The target was a DUF2147 domain-containing protein from Cytophagales.

Target sequence: MLLLICSLFTYSLSPPAPQDIVGTWVNSEQNAHIEIYRDGDTYAGKIVWLKEPTNDQGEPWRDRNNPDESLQGRTIMGMPVLTGLRYDDGEYVDGTLYSAKQGGYADCDAELKSPDELELSISYSWLFSTTRTWTRL

Starting binder sequence: DDEEAEEILEEFAKLMAELVENGASPEALKEAFTEFFASLSISQQDKTAFQLGAILEAAIEEVEERERRERGGQ

Computed backbone of the complex, before any changes:
């Protein structure tokens, strides 16, 4: 009953506080958990769980596709995937999302649609962007 | 896996090449991309977004370069 009423009034509530993004989130594919934390004046996120943590040989997955050769040896478990999200008037802007599958960095903004729903706007090129929704664990 | 991503990228590259050969505008290339990308699952999109974007950019640049040559090379 309360959920049916609140959808129209969420726009009139106070914007989230800077710290409200902090916590552990499930990505859209539900194959990773990302811990978002305060990193100086911005927010960052690191992988803390993987549905498939090891390859066929029982070894941790490594970031072999990274464009920076010095990072290619790091494990995917524990690596940063969000960096530089800056709180700005109720939104988190100017961040970067890293995809280990593609070995690529995209521009990323984020907005809390509710206390437990984080919407990411991901810009893969100047020509297009898309959205993904993460849910709080 | 990598094979599925490779197939998607190859299919899109072929589509872009055909459209460029047939004289498609940059706007038509973008429209075809939008339809192609929307047909993919989230997992497929997440495996290919950067490279699909790069293929689109290359196709648009090829068309724009051809148009520049046709205007200036006559």
């Amino acid at each position: 009953m309360l959920l049916l009423i609140c959808s129209l009034f969420t726009y009139s509530l106070s914007p989230p506080a800077p710290q409200d993004i902090v916590g552990t989130w499930v990505n859209s594919e539900q194959n990773a958990h990302i811990e978002i934390y305060r990193d100086g004046d911005t927010y960052a996120g690191k992988i803390v769980w993987l549905k498939e943590p090891t390859n066929d040989q029982g070894e941790p997955w490594r970031d072999r596709n990274n464009p920076d050769e010095s990072l290619q040896g790091r494990t995917i478990m524990g690596m940063p995937v969000l960096t530089g999200l800056r709180y700005d008037d109720g939104e988190y802007v100017d961040g970067t999302l890293y995809s280990a599958k593609q070995g690529g960095y995209a521009d990323c903004d984020a907005e809390l649609k509710s206390p437990d729903e984080l919407e990411l706007s991901i810009s893969y090129s100047w020509l297009f962007s898309t959205t993904r929704t993460w849910t709080r664990l | 896996d990598d094979e599925e991503a490779e197939e998607i990228l190859e299919e899109f590259a072929k589509l872009m090449a055909e459209l460029v050969e047939n004289g498609a505008s940059p706007e038509a290339l973008k429209e075809a991309f939008t339809e192609f990308f929307a047909s993919l699952s989230i997992s497929q999109q997440d495996k290919t977004a950067f490279q699909l974007g790069a293929i689109l950019e290359a196709a648009i640049e090829e068309v724009e370069e051809r148009e520049r040559r046709e205007r200036g090379g006559q």

All structures and binding outcomes here are computer predictions, not measurements.

The first candidate carried F37W, K47R and F50L, and was predicted to gain affinity. In the binder's second helix, F37 had rested against the target's F128, and the larger tryptophan also reached T130. In the third helix, K47 had only grazed the target's Q102, whereas arginine lay against K101. L50 kept the backbone hydrogen bond to Q102 and the packing on Q102, G104 and Y124, giving up Y105 and A106. The binder's E57 also settled against the target's S125 and W126. Broader packing may have helped, though no single substitution could be credited. All three were carried forward.

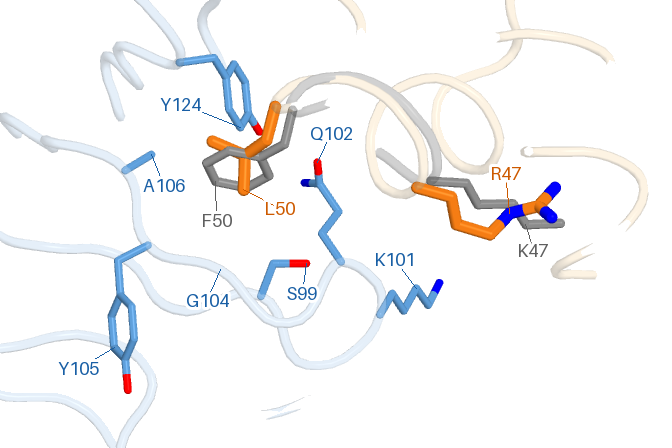
F50L and K47R near the target's K101, Q102, G104 and Y124, with old side chains gray, new ones orange and target residues blue. Each close-up shows one of several predicted models, with close polar atoms joined by dashes; a bond that most other predictions lack is treated as absent in the text.

Computationally, the binder carrying F33Y, R47Y and A49V bound far less favorably than the best design so far. No reliable pose emerged. F33 had packed on the target's F128, R47 on K101, and A49 on Y124 while making a backbone hydrogen bond to Q102. A hydroxyl in a nonpolar contact, or a branched valine where alanine had fitted, could have disturbed the interface.

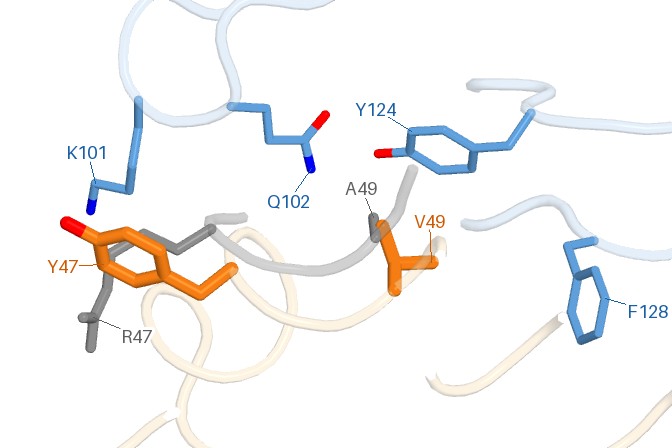
A49V and R47Y near the target's K101, Q102, Y124 and F128.

With Q45V, A49Y and L56Y, predicted engagement with the target faded sharply, and the binder could not be placed with confidence. Valine could not reproduce the side-chain hydrogen bond from Q45 to the target's R132. The tyrosines added bulk where A49 had met the target's Y124 and L56 had met L127, so crowding was another possible cause.

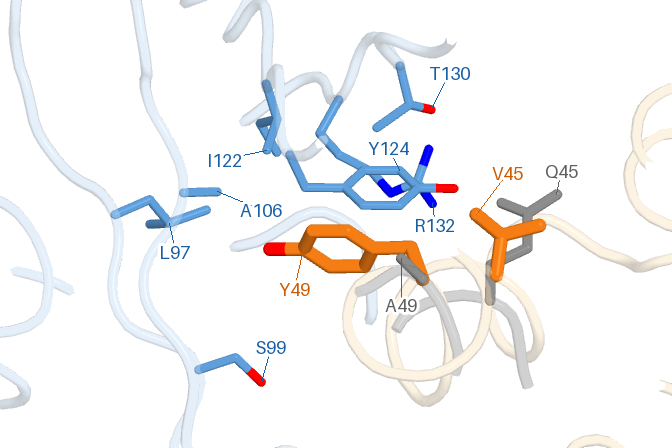
A49Y and Q45V near the target's S99, Y124, T130 and R132.

Against a candidate with F33H, W37F and D46N, the best design so far remained much the better predicted binder. The variant's pose was uncertain. Both F33 and W37 had packed on the target's F128, and the substitutions made the first more polar and the second smaller. Asparagine removed the charge of D46, which had formed a salt bridge with the target's R132 but also lay near the negative E29. This candidate could not separate those effects.

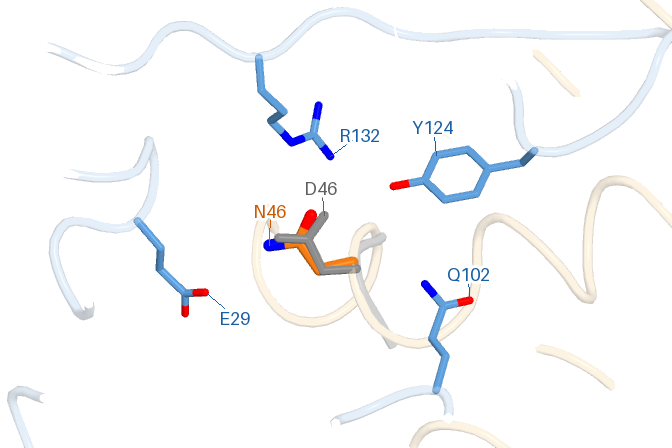
D46N, overlaid on the earlier design's pose, near the target's E29, Q102, Y124 and R132.

For Q45D with L56E, the computed verdict was strongly unfavorable, with no dependable pose. Aspartate might have suited the target's positive R132, but it is shorter than the glutamine that had hydrogen-bonded there. Glutamate put a charge where leucine had covered the target's L127, and burying a charge against a hydrocarbon side chain is generally costly.

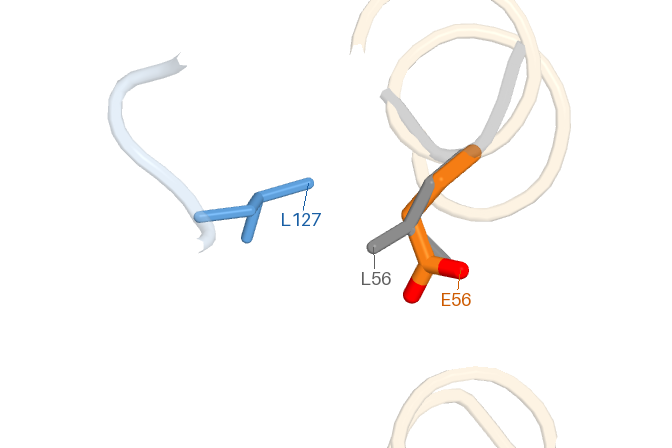
L56E, overlaid on the earlier design's pose, beside the target's L127.

Together, G53P, L56E and I60L seemed to hurt predicted binding badly. G53 had only brushed the target's S125 and F128, while proline packed on F128. E56 still lay against the target's L127, but L60 scarcely reached it, unlike the original isoleucine. The binder's I42 gained contact with E29, while its E57 lost packing on S125 and W126. Proline may have strained the third helix, and the nonpolar cover over L127 had probably deteriorated.

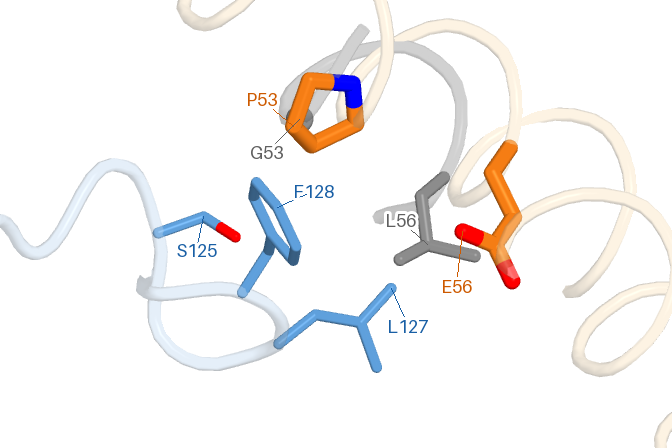
G53P and L56E near the target's S125, L127 and F128.

The T34D variant was predicted to gain affinity. Neither threonine nor aspartate at this second-helix position touched the target consistently, so the contacts did not explain the gain. The substitution was kept.

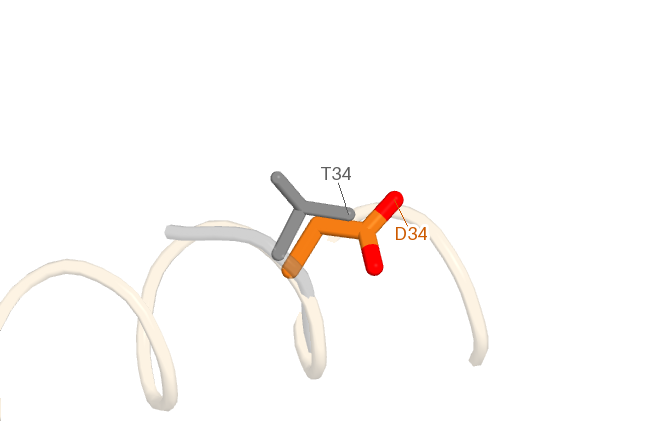
T34D, with no target residue close enough to be drawn.

In the model, the binder carrying K30R bound less favorably than the best design so far. Lysine in the second helix had only skimmed the target's L127 and F128, whereas arginine hydrogen-bonded to the backbone of L127. Meanwhile, the binder's I42 lost its packing on the target's R132. The new bond apparently did not make up for changes elsewhere, a reminder to judge the whole interface.

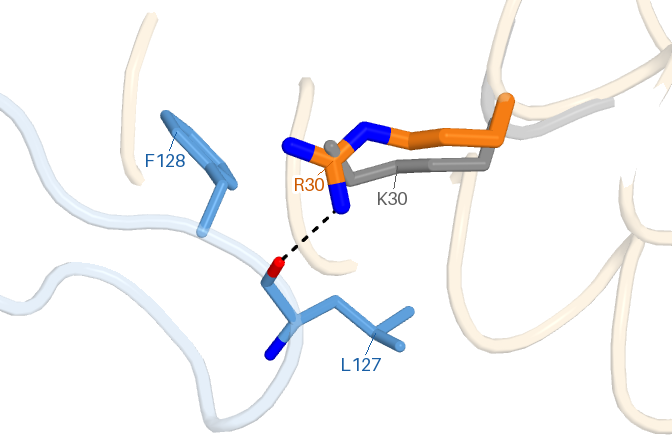
K30R near the target's L127 and F128.

With I42E and Q51G, predicted engagement with the target intensified. In the third helix, I42 had simply packed on the target's R132. Glutamate kept that contact and added a salt bridge to it, along with a hydrogen bond to S28 and packing on E29. Position 51 only grazed the target's Q102 both before and after. A better match to the polar surroundings of R132 was the likelier explanation, although I42E was not tested alone. Both substitutions joined the best design so far.

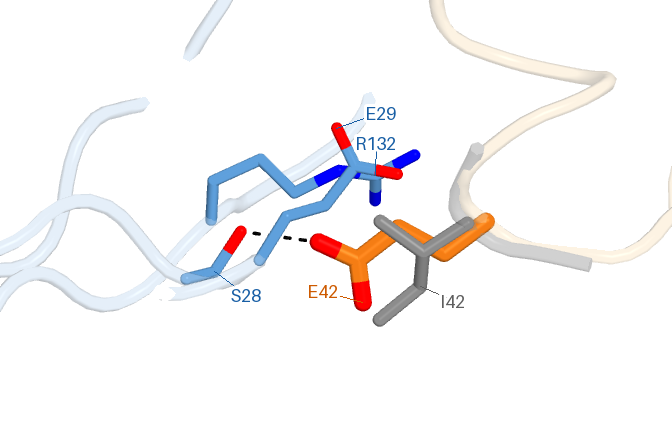
I42E near the target's S28, E29 and R132.

A candidate with Q45E and D46Y fell far behind the best design so far in predicted binding, and gave no trustworthy pose. Both original residues had engaged the target's R132, Q45 by a hydrogen bond and D46 by a salt bridge. Moving the negative charge one position along did not preserve the interface, perhaps because tyrosine was too large for the space around the target's E29, Q102 and R132.

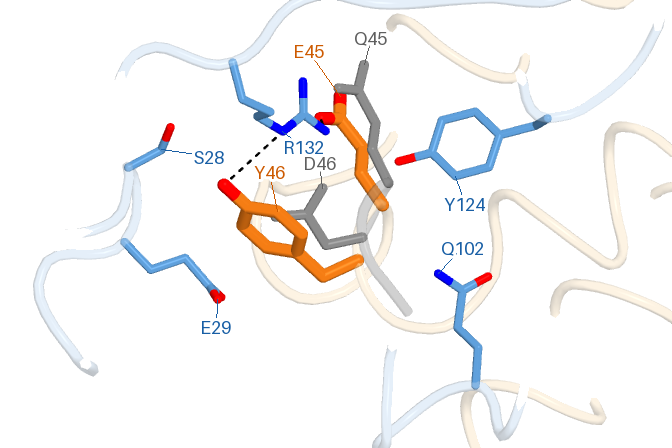
D46Y and Q45E near the target's E29, Q102, Y124 and R132.

For E42W, D46Y and L50S, the modelled verdict was strongly unfavorable, and the binder's position was unresolved. Large aromatic rings replaced both acids that had paired with the target's R132. Serine offered little of the nonpolar surface that L50 had laid against the target's Q102, G104 and Y124. Either kind of loss could have contributed.

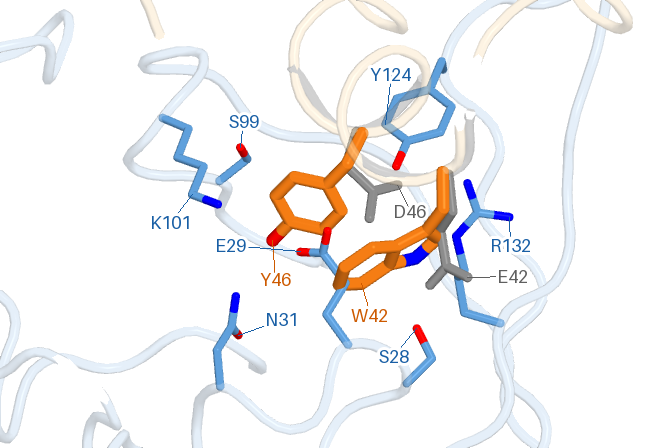
E42W and D46Y, overlaid on the earlier design's pose, near the target's S28, E29, Y124 and R132.

The combination of K30Y, W37I and L50N seemed to do severe harm to predicted binding. No convincing pose was found. K30 had made little contact, but W37 had spanned the target's F128 and T130, which isoleucine would struggle to do. Asparagine resembles leucine in size, but its polar amide may have suited the packing against the target's G104 and Y124 poorly.

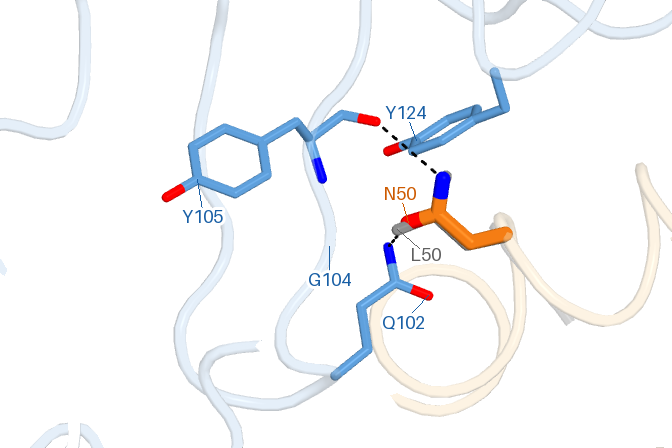
L50N near the target's Q102, G104, Y105 and Y124.

The variant with Q45Y, D46L and L50M was predicted to lose much of its affinity, and its placement was unreliable. Methionine preserved the nonpolar character of L50 beside the target's Y124. The other substitutions were more drastic, replacing the polar partners of the target's R132 with a bulky ring and a hydrocarbon. They were the more natural suspects, though methionine was not cleared.

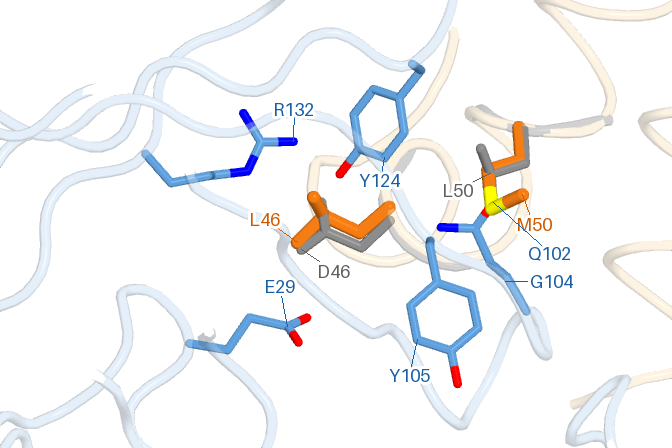
L50M and D46L, overlaid on the earlier design's pose, near the target's E29, Q102, Y124 and R132.

Computationally, the binder carrying D1M, K30L and D46E bound much less favorably than the best design so far. Position 1, in a loop, had no steady target contact either way, and L30 lost lysine's light touch on the target's L127 and F128. E46 kept the salt bridge to R132 and the backbone hydrogen bond to Q102, but now pressed against the target's like-charged E29. The binder's E42 and E57 also gained contacts. Repulsion from the longer acid may have outweighed these gains, although the other substitutions could have contributed.

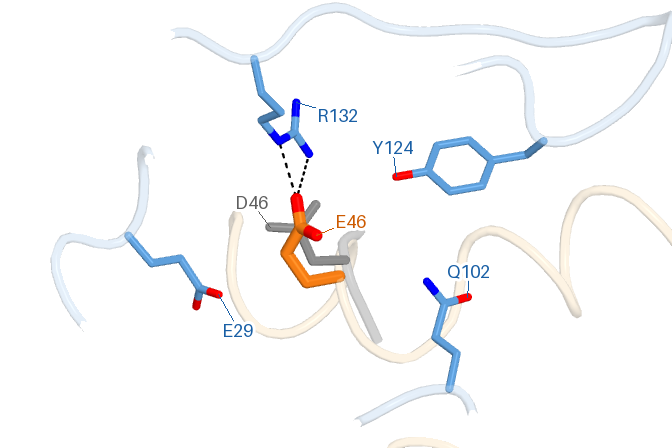
D46E near the target's E29, Q102, Y124 and R132.

With L56N alone, predicted engagement with the target faded. Asparagine still packed on the target's L127, and the binder's K30 now did too, while its E57 switched its hydrogen bond from the target's S125 to W126. The result suggested that touching L127 was not enough, and that this position preferred a nonpolar side chain.

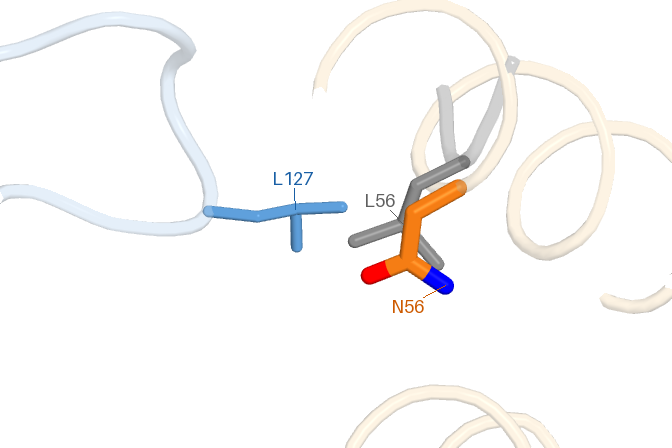
L56N beside the target's L127.

The D46N candidate roughly matched the best design so far as a predicted binder. Asparagine kept the backbone hydrogen bond to the target's Q102, traded the salt bridge to R132 for a hydrogen bond, and hydrogen-bonded to E29 instead of facing it with a like charge. The binder's E42 also packed on the target's S28. Lost attraction and relieved repulsion may have cancelled. This made F33H and W37F likelier culprits in the earlier candidate containing D46N, although that binder had lacked E42. Aspartate was retained.

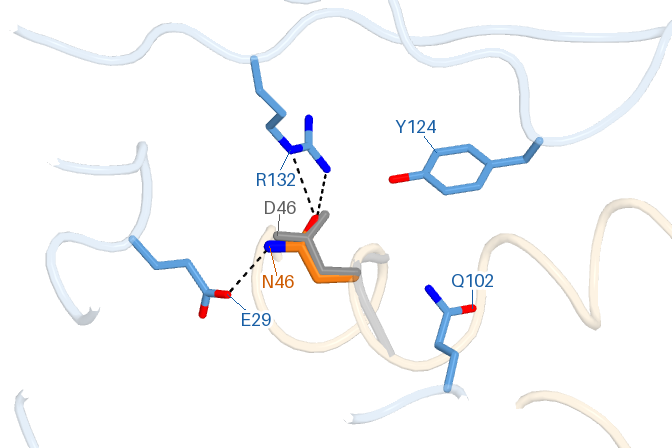
D46N near the target's E29, Q102, Y124 and R132.

The best design overall carried T34D, F37W, I42E, K47R, F50L and Q51G. It had a confidently modelled interface and was predicted to bind far better than the starting design.

Final binder sequence: DDEEAEEILEEFAKLMAELVENGASPEALKEAFDEFWASLSESQQDRTALGLGAILEAAIEEVEERERRERGGQ

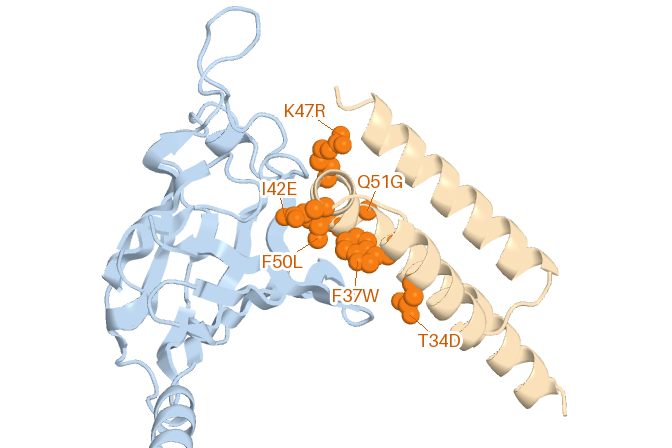
The final complex, with the target pale blue, the binder pale orange and side chains that differ from the start shown as orange spheres.

Taken together, the predictions favored nonpolar cover for the target's L127 and F128, supplied by the binder's L56 and I60 on the former and F33 and W37 on the latter, with E57 hydrogen-bonding to the target's S125 nearby. Against the target's Y124 and Q102, they favored a small A49 and a nonpolar L50, with R47 alongside K101. Around the target's R132, they favored polar partners: glutamate at binder position 42, glutamine at 45, and a short aspartate or asparagine at 46. They also favored D34, for reasons the contacts did not reveal.

Single substitutions argued against asparagine at binder position 56 and arginine at 30. More tentatively, since the evidence came from combined substitutions, the predictions argued against larger residues at 46 or 49, small polar residues at 50, a charge at 56, and proline within the third helix.